Target, ribosomal silencing factor RsfS from Actinomycetota: MNARGARALDAREHALLAAEAASDKKAVDLIAMNVADQLVVTDYFVIATGTSDRHVATIAEAVERRMRDAGVHCIGREGEREARWILLDFGDVVMHVFQPAEREFYRLDKLWNDAERLALPEEIASPETAGAGAGAPDGE

Starting minibinder, 64 residues: MRLSIRDFLILIKIAEAIRDGDEERAEELLREAPNPRDVLYYAGEMAEVQGSEELREFVRRRLR

The target site has a loop running from A36 to V40, a strand surface that includes F45, E78, W85, L87 and H96, and a largely helical stretch from F105 to W112. The binder meets it with its N-terminal loop and its first and third helices. Every structure and outcome here is a computed prediction, untested by experiment. Each candidate carries mutations in the template, the best binder so far, and is compared with it.

## Candidate 1: S4E, F8T, L9M

Binder S4 grazes target L39 and V40, F8 packs against target F45, W85, H96, L108 and W112, and L9 meets target E78 and L87. Are S4E, F8T and L9M predicted to make the binder stickier?

No, less sticky, and no reliable pose emerges. Replacing a well-surrounded ring with small, polar threonine is a plausible cause, but the mutations cannot be separated.

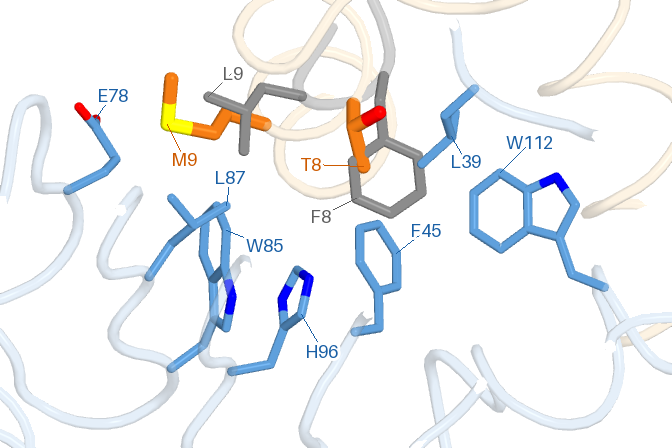
F8T and L9M near target F45, W85, L87 and H96, with old side chains gray, new ones orange and target residues blue. Only one of the repeated predictions is pictured each time, with dashes for its possible hydrogen bonds; only those that persist from model to model count as bonds in the text.

## Candidate 2: R2P, I5P, F8I

Binder R2 lies along target D37 to V40 and hydrogen-bonds to the target's A36 backbone. I5 brushes target D89 and V94, and F8 occupies its largely aromatic pocket. Does predicted binding rise after R2P, I5P and F8I?

No, it falls, and the binder's placement is uncertain. Proline lacks a backbone NH and isoleucine lacks a ring, so any of these changes could contribute.

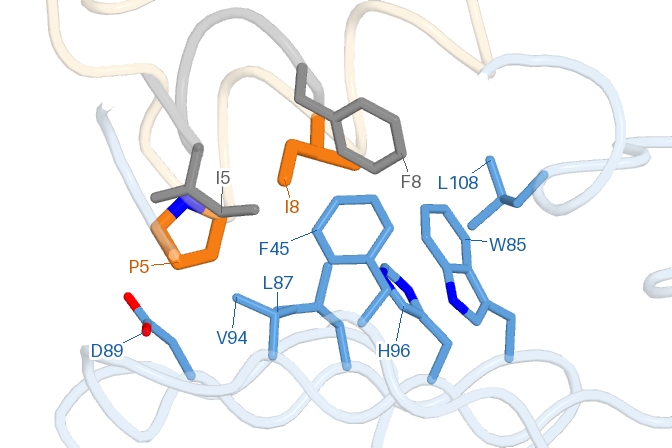
F8I and I5P near target F45, W85, L87 and V94.

## Candidate 3: E16F

Binder E16, in the first helix, only just reaches target Y106. Is E16F predicted to be beneficial, detrimental or neutral?

Detrimental. With no dependable pose, contacts cannot explain the result. A large ring may fit poorly here despite the aromatic neighbor.

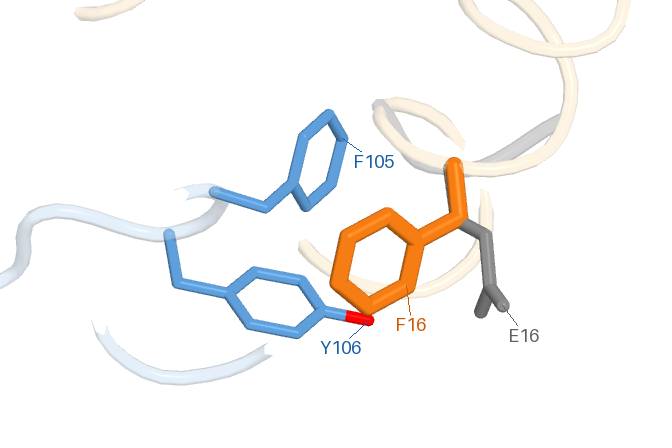
E16F laid onto the template's pose, beside target F105 and Y106.

## Candidate 4: I5E

Binder I5 sits lightly against target D89 and V94. Should we expect I5E to make the binder stickier?

No, the prediction is less sticky, with an unresolved pose. A negative charge may be unwelcome between an aspartate and a nonpolar valine.

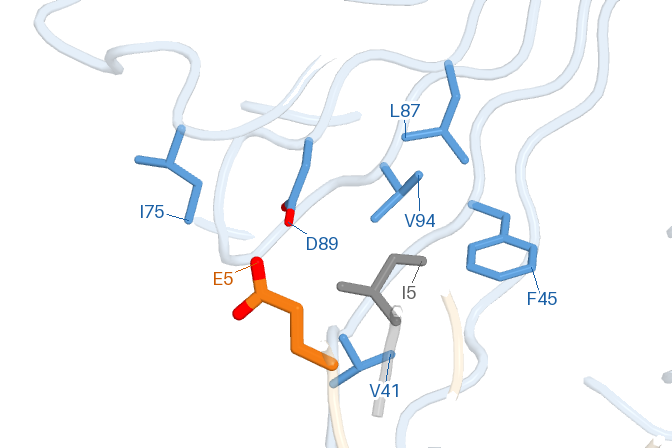
I5E near target F45, L87, D89 and V94.

## Candidate 5: E45Q

Binder E45, in the third helix, skims target L111. Does computed binding rise after E45Q?

No, it stays about flat. Q45 makes the same faint contact, suggesting that the charge matters little. Binder A15 also settles against target F105, with no evident benefit.

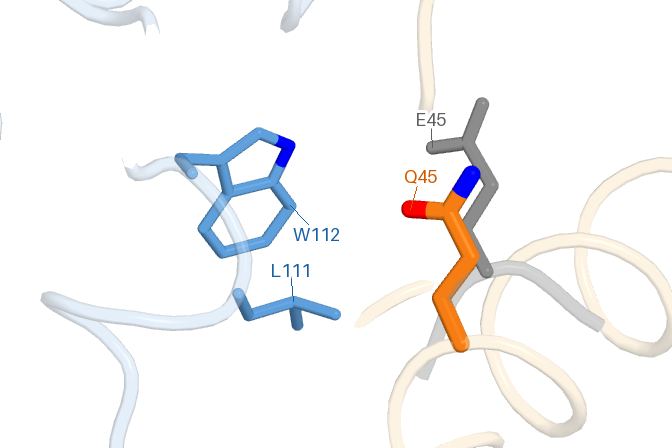
E45Q beside target L111 and W112.

## Candidate 6: I12V, A15V, M46S

Binder I12 packs against target W85 and Y106, A15 grazes target F105, and M46 rests on target L111. Which describes the predicted effect of I12V, A15V and M46S: beneficial, detrimental or neutral?

Detrimental, and the modelled pose is unreliable. Shortening the side chains at 12 and 46 may remove useful nonpolar surface, though no single mutation can be blamed.

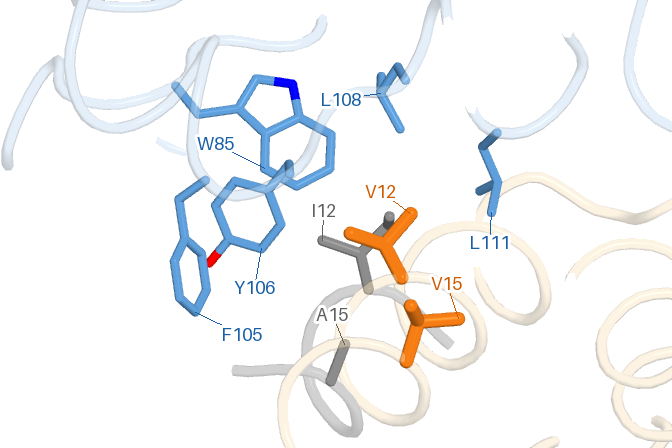
I12V and A15V near target W85, F105 and Y106.

## Candidate 7: F8Y

Binder F8 sits among target F45, W85, H96, L108 and W112. Does F8Y make the modelled binder stickier?

No, about equally sticky. Y8 hydrogen-bonds to target H96 and reaches L87, but gives up W85 and L108. Binder Y42 also meets target W112. The pocket seems to accept either ring, with gains and losses roughly balanced.

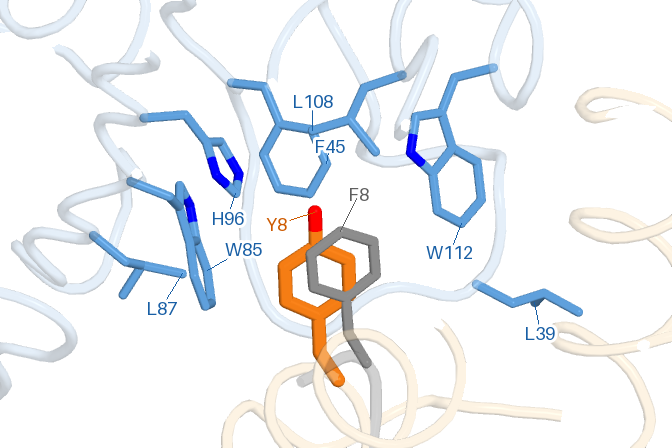
F8Y among target F45, L87, H96 and W112.

## Candidate 8: I12M

Binder I12 lies against the rings of target W85 and Y106. Is binding predicted to rise after I12M?

Yes, it rises sharply, and this candidate becomes the template. M12 keeps both rings and extends to target L108. Its longer, flexible, unbranched chain probably fills this hydrophobic recess better. Binder A15 and Y42 also engage target F105 and W112, but each of those contacts has already appeared without a predicted gain.

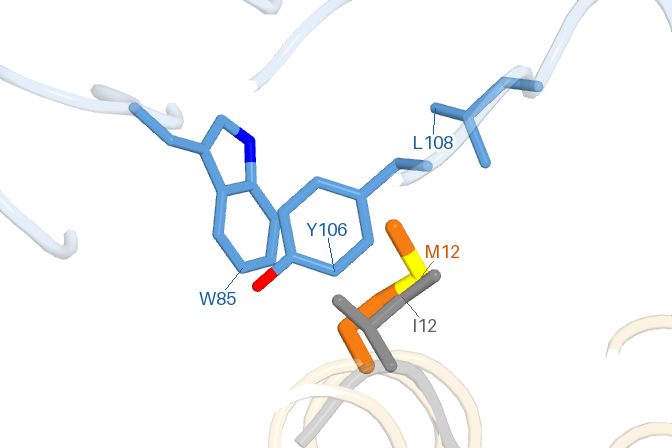
I12M among target W85, Y106 and L108.

## Candidate 9: R2P, R19F, V49I

Binder R2 follows the target loop from A36 to V40, and R19 rests on target F105. V49 now packs against target R107, K110 and L111, with a backbone hydrogen bond to R107. Are R2P, R19F and V49I beneficial, detrimental or neutral in the prediction?

Strongly detrimental. P2 retains only target L39 and V40, losing the bond to A36. F19 and I49 keep their packing partners, but the bond to target R107 disappears and binder M46 leaves target L111. The loosened loop is a likely contributor, though it is not isolated.

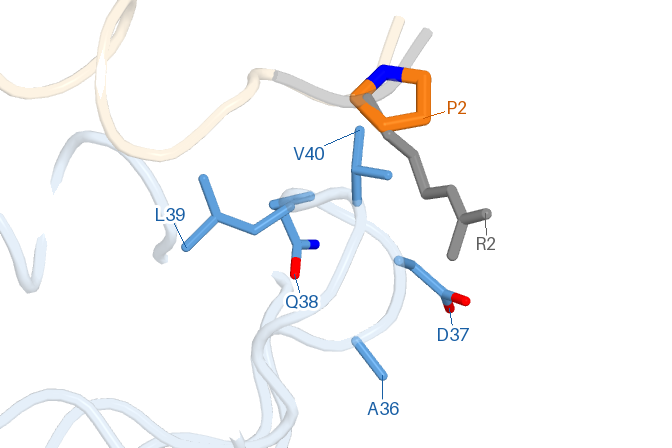
R2P beside target A36 to V40.

## Candidate 10: L3V

Binder L3 forms backbone-to-backbone hydrogen bonds with target Q38 and V40. Is L3V expected to make the binder stickier?

No, less sticky. V3 keeps those bonds and adds packing on target L39. Binder I5 gains target F45 and V94, and M12 gains a backbone hydrogen bond to target Y106, while F8 loses target H96. These mostly added contacts do not explain the decline.

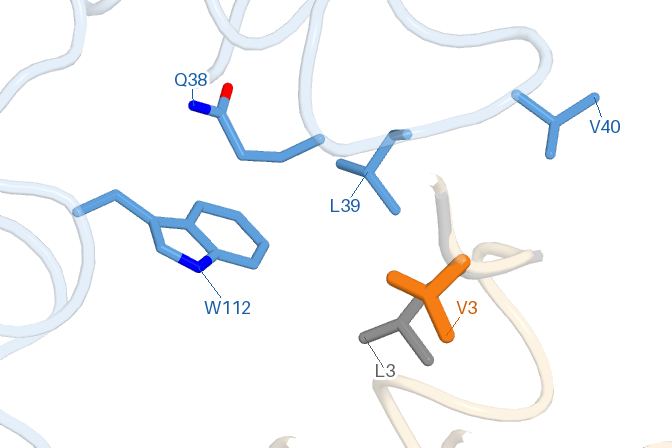
L3V near target Q38, L39 and V40.

## Candidate 11: R2K

Binder R2 bonds to the backbone of target A36 and packs along D37 to V40. Does modelled binding rise after R2K?

No, it stays essentially flat. K2 reproduces these contacts, so either long, positively charged side chain seems to serve. The template keeps arginine.

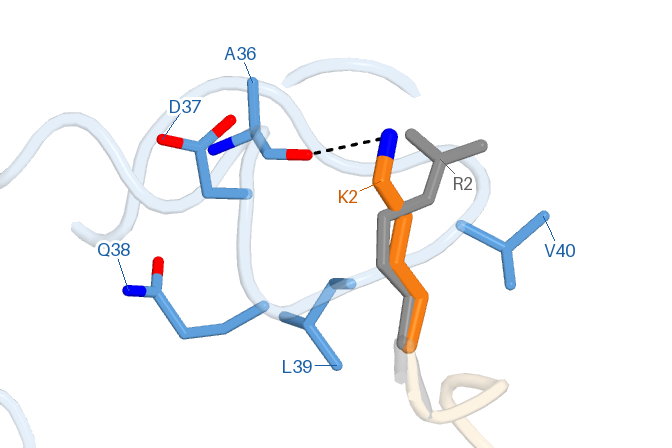
R2K along target A36 to V40.

## Candidate 12: N35R

Binder N35 sits in a loop and has no lasting contact with the target. Is the computed effect of N35R beneficial, detrimental or neutral?

Neutral. R35 finds no steady partner either, which probably explains the indifference. Binder V49 slips off target L111 without an apparent cost.

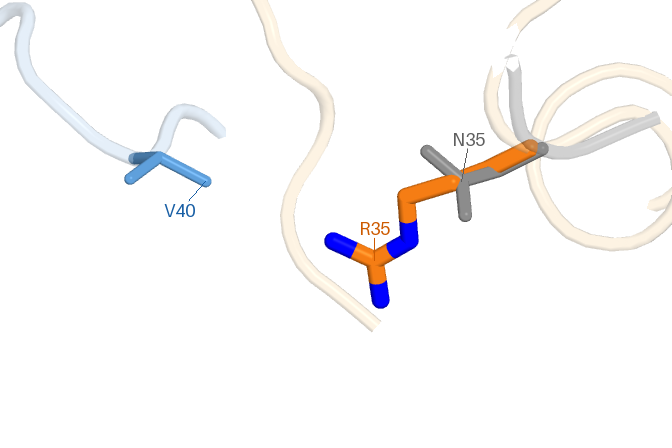
N35R with target V40.

## Candidate 13: R2Q, E45Y, M46I

Binder R2 holds the target loop at A36 to V40, while E45 grazes target L111 and M46 packs against it. Do R2Q, E45Y and M46I make the binder stickier in the prediction?

No, far less sticky. Q2 bonds to the backbone of target Q38 in place of A36, and binder L3 trades target Q38 for V41. Binder Y45 and Y42 meet target L39, I46 keeps target L111, and A15 loses target F105. The loop pairing appears to slide out of register, though which mutation drives this is unknown.

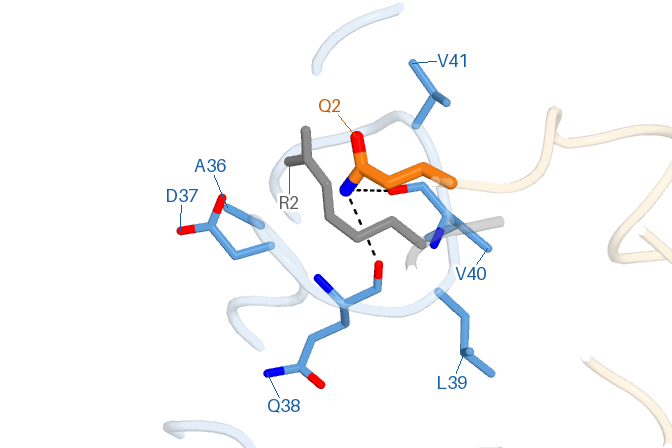
R2Q beside target A36 to V41.

## Candidate 14: E16N

Binder E16 now brushes both F105 and Y106 of the target. Is binding expected to rise after E16N?

No, it stays about level. N16 touches the same rings just as lightly, suggesting that the glutamate's charge contributes little.

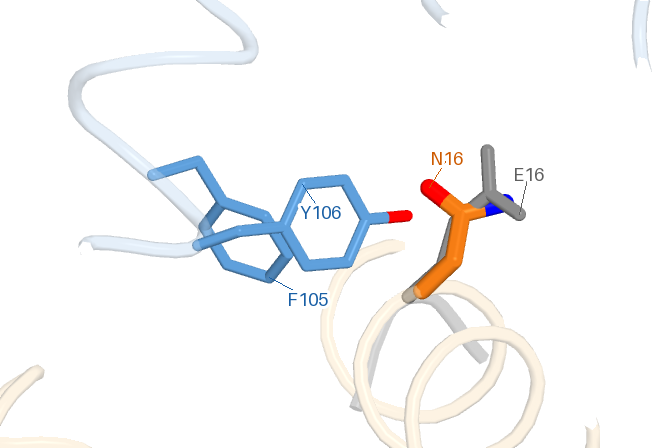
E16N beside target F105 and Y106.

## Candidate 15: L3A, L9A, E45K

Binder L3 pairs with the backbone of target Q38 and V40, L9 covers target E78, W85 and L87, and E45 skims target L111. Are L3A, L9A and E45K predicted to be beneficial, detrimental or neutral?

Severely detrimental. A3 loses the backbone pairing, binder R2 releases target A36 to Q38, and A9 keeps only target E78. New packing by binder K45 on target L111, and by I5 on target V41, L87 and V94, does not compensate. The leucine at 3 may help position the loop, but this combination cannot establish that.

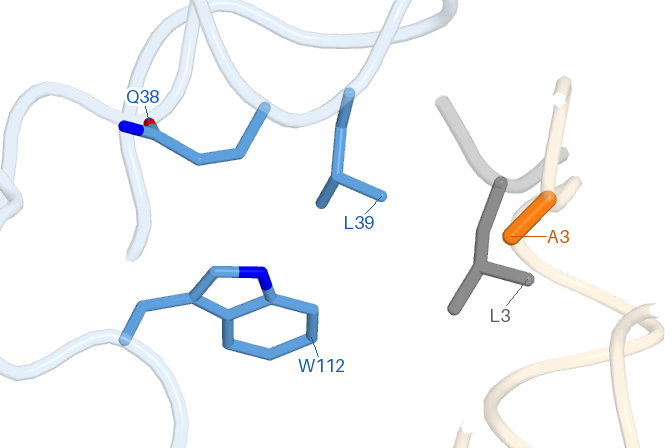
L3A near target Q38, L39 and W112.

## Candidate 16: V49W

Binder V49 nestles against target R107, K110 and L111, with a backbone hydrogen bond to R107. Is V49W predicted to make the binder stickier?

No, much less sticky. W49 keeps the packing and adds target Y106, but the hydrogen bond is lost and binder M46 shifts from target L111 to Y106. The bulky indole probably disturbs how the third helix sits.

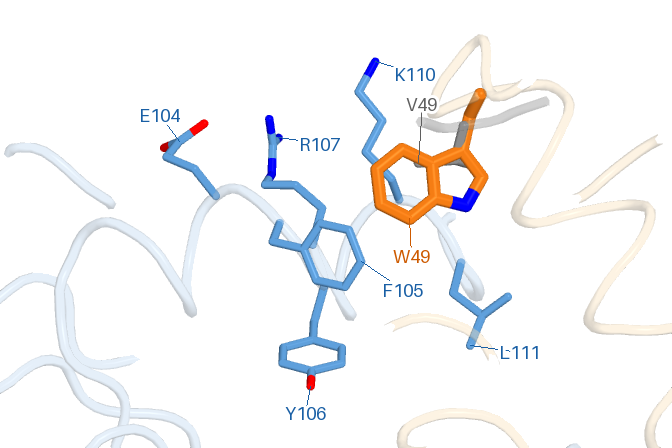
V49W near target Y106, R107, K110 and L111.

## Candidate 17: V49H

The template's V49 offers a compact nonpolar surface to target R107, K110 and L111. Does predicted binding rise after V49H?

No, it falls. H49 touches only target K110 and loses the backbone bond to R107. As with tryptophan, a ring seems to suit this spot less well than valine.

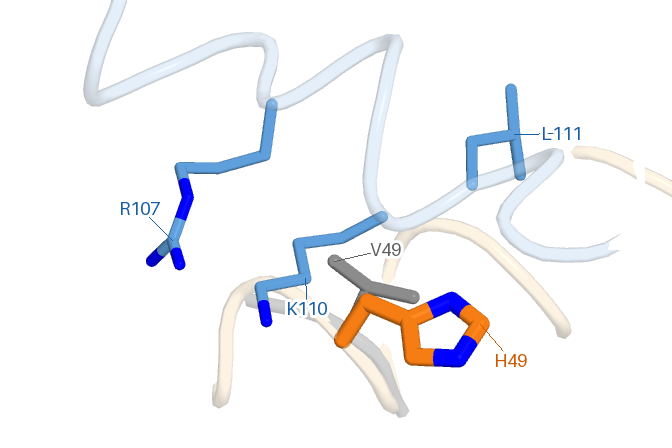
V49H near target R107, K110 and L111.

## Candidate 18: L3W, F8V, M12A

Binder L3 pairs with the target loop, F8 packs against target F45, H96, L108 and W112, and M12 reaches target W85, Y106 and L108. Are L3W, F8V and M12A beneficial, detrimental or neutral as modelled?

Heavily detrimental. W3 rests on target L39 without the backbone pairing, V8 merely grazes target W85, and A12 falls short of target L108. Binder R2 also loses target A36 to Q38, though E16 gains packing and a hydrogen bond with target Y106. Loop and hydrophobic core weaken together, and both probably contribute.

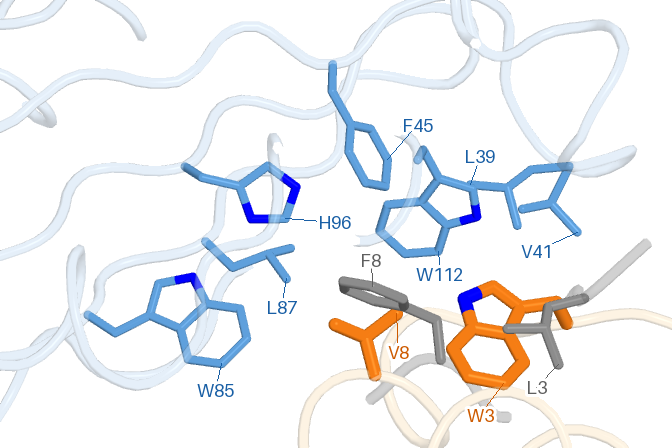
F8V and L3W near target L39, F45, W85 and H96.

## Candidate 19: R2K, L9V, E16P

Binder R2 lines target A36 to V40, L9 covers target E78, W85 and L87, and E16 brushes target F105 and Y106. Are R2K, L9V and E16P expected to make the binder stickier?

Yes, stickier, and this candidate becomes the template. K2 preserves the loop contacts, V9 keeps only target E78, and P16 packs against both target rings. Binder F8 gains target L87, M46 gains target Y106, and M12 forms a backbone hydrogen bond to Y106.

Proline often disrupts helices, but here its compact ring may fit where phenylalanine does not. R2K alone is predicted to be neutral, which points toward L9V, E16P or the combination without singling one out.

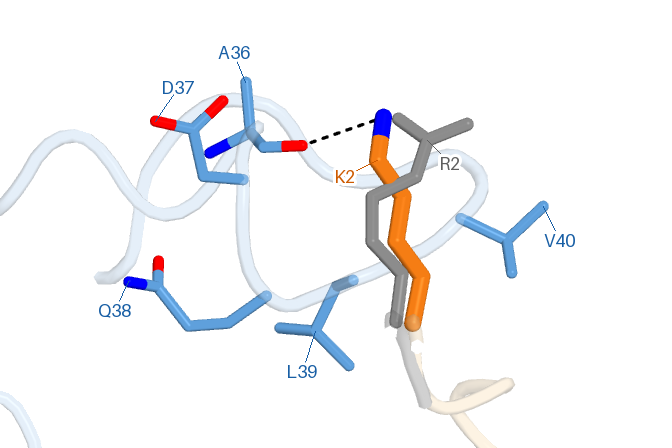
R2K against target A36 to V40.

## What the target wants

The best design is candidate 19, carrying R2K, L9V, I12M and E16P. It is predicted to bind far better than the start, with a confidently modelled interface.

Final binder: MKLSIRDFVILMKIAPAIRDGDEERAEELLREAPNPRDVLYYAGEMAEVQGSEELREFVRRRLR

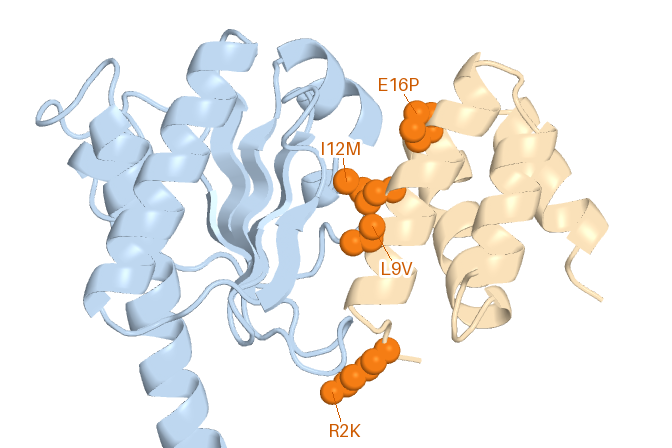
The final complex, with the target pale blue, the binder pale orange and side chains that differ from the start as orange spheres.

The predictions favor a hydrophobic core on the binder's first helix. Position 8 suits phenylalanine or tyrosine, facing target F45, H96 and W112. Position 12 suits methionine, the clearest single gain, which in the final complex meets target W85, F98, Y106 and L108.

Against target A36 to V40, they favor arginine or lysine at binder position 2 and leucine at 3, with the backbone pairing in register. Against target R107, K110 and L111, they favor compact valine at binder position 49.

Around these anchors, binder A15, P16, R19 and Q50 surround target F105, while Y42 meets target W112 and M46 meets target Y106 and L111. Binder I5 rests on target V94, and target E78 takes packing from binder V9 and a salt bridge from K13. Few of these supporting contacts are probed individually.

In the binder, the predictions argue against glutamate at 5, valine at 3, phenylalanine at 16, rings at 49, and combinations that shrink the core side chains or unseat the N-terminal loop. N35R, E45Q and E16N change little, and added contacts alone do not reliably improve predicted binding.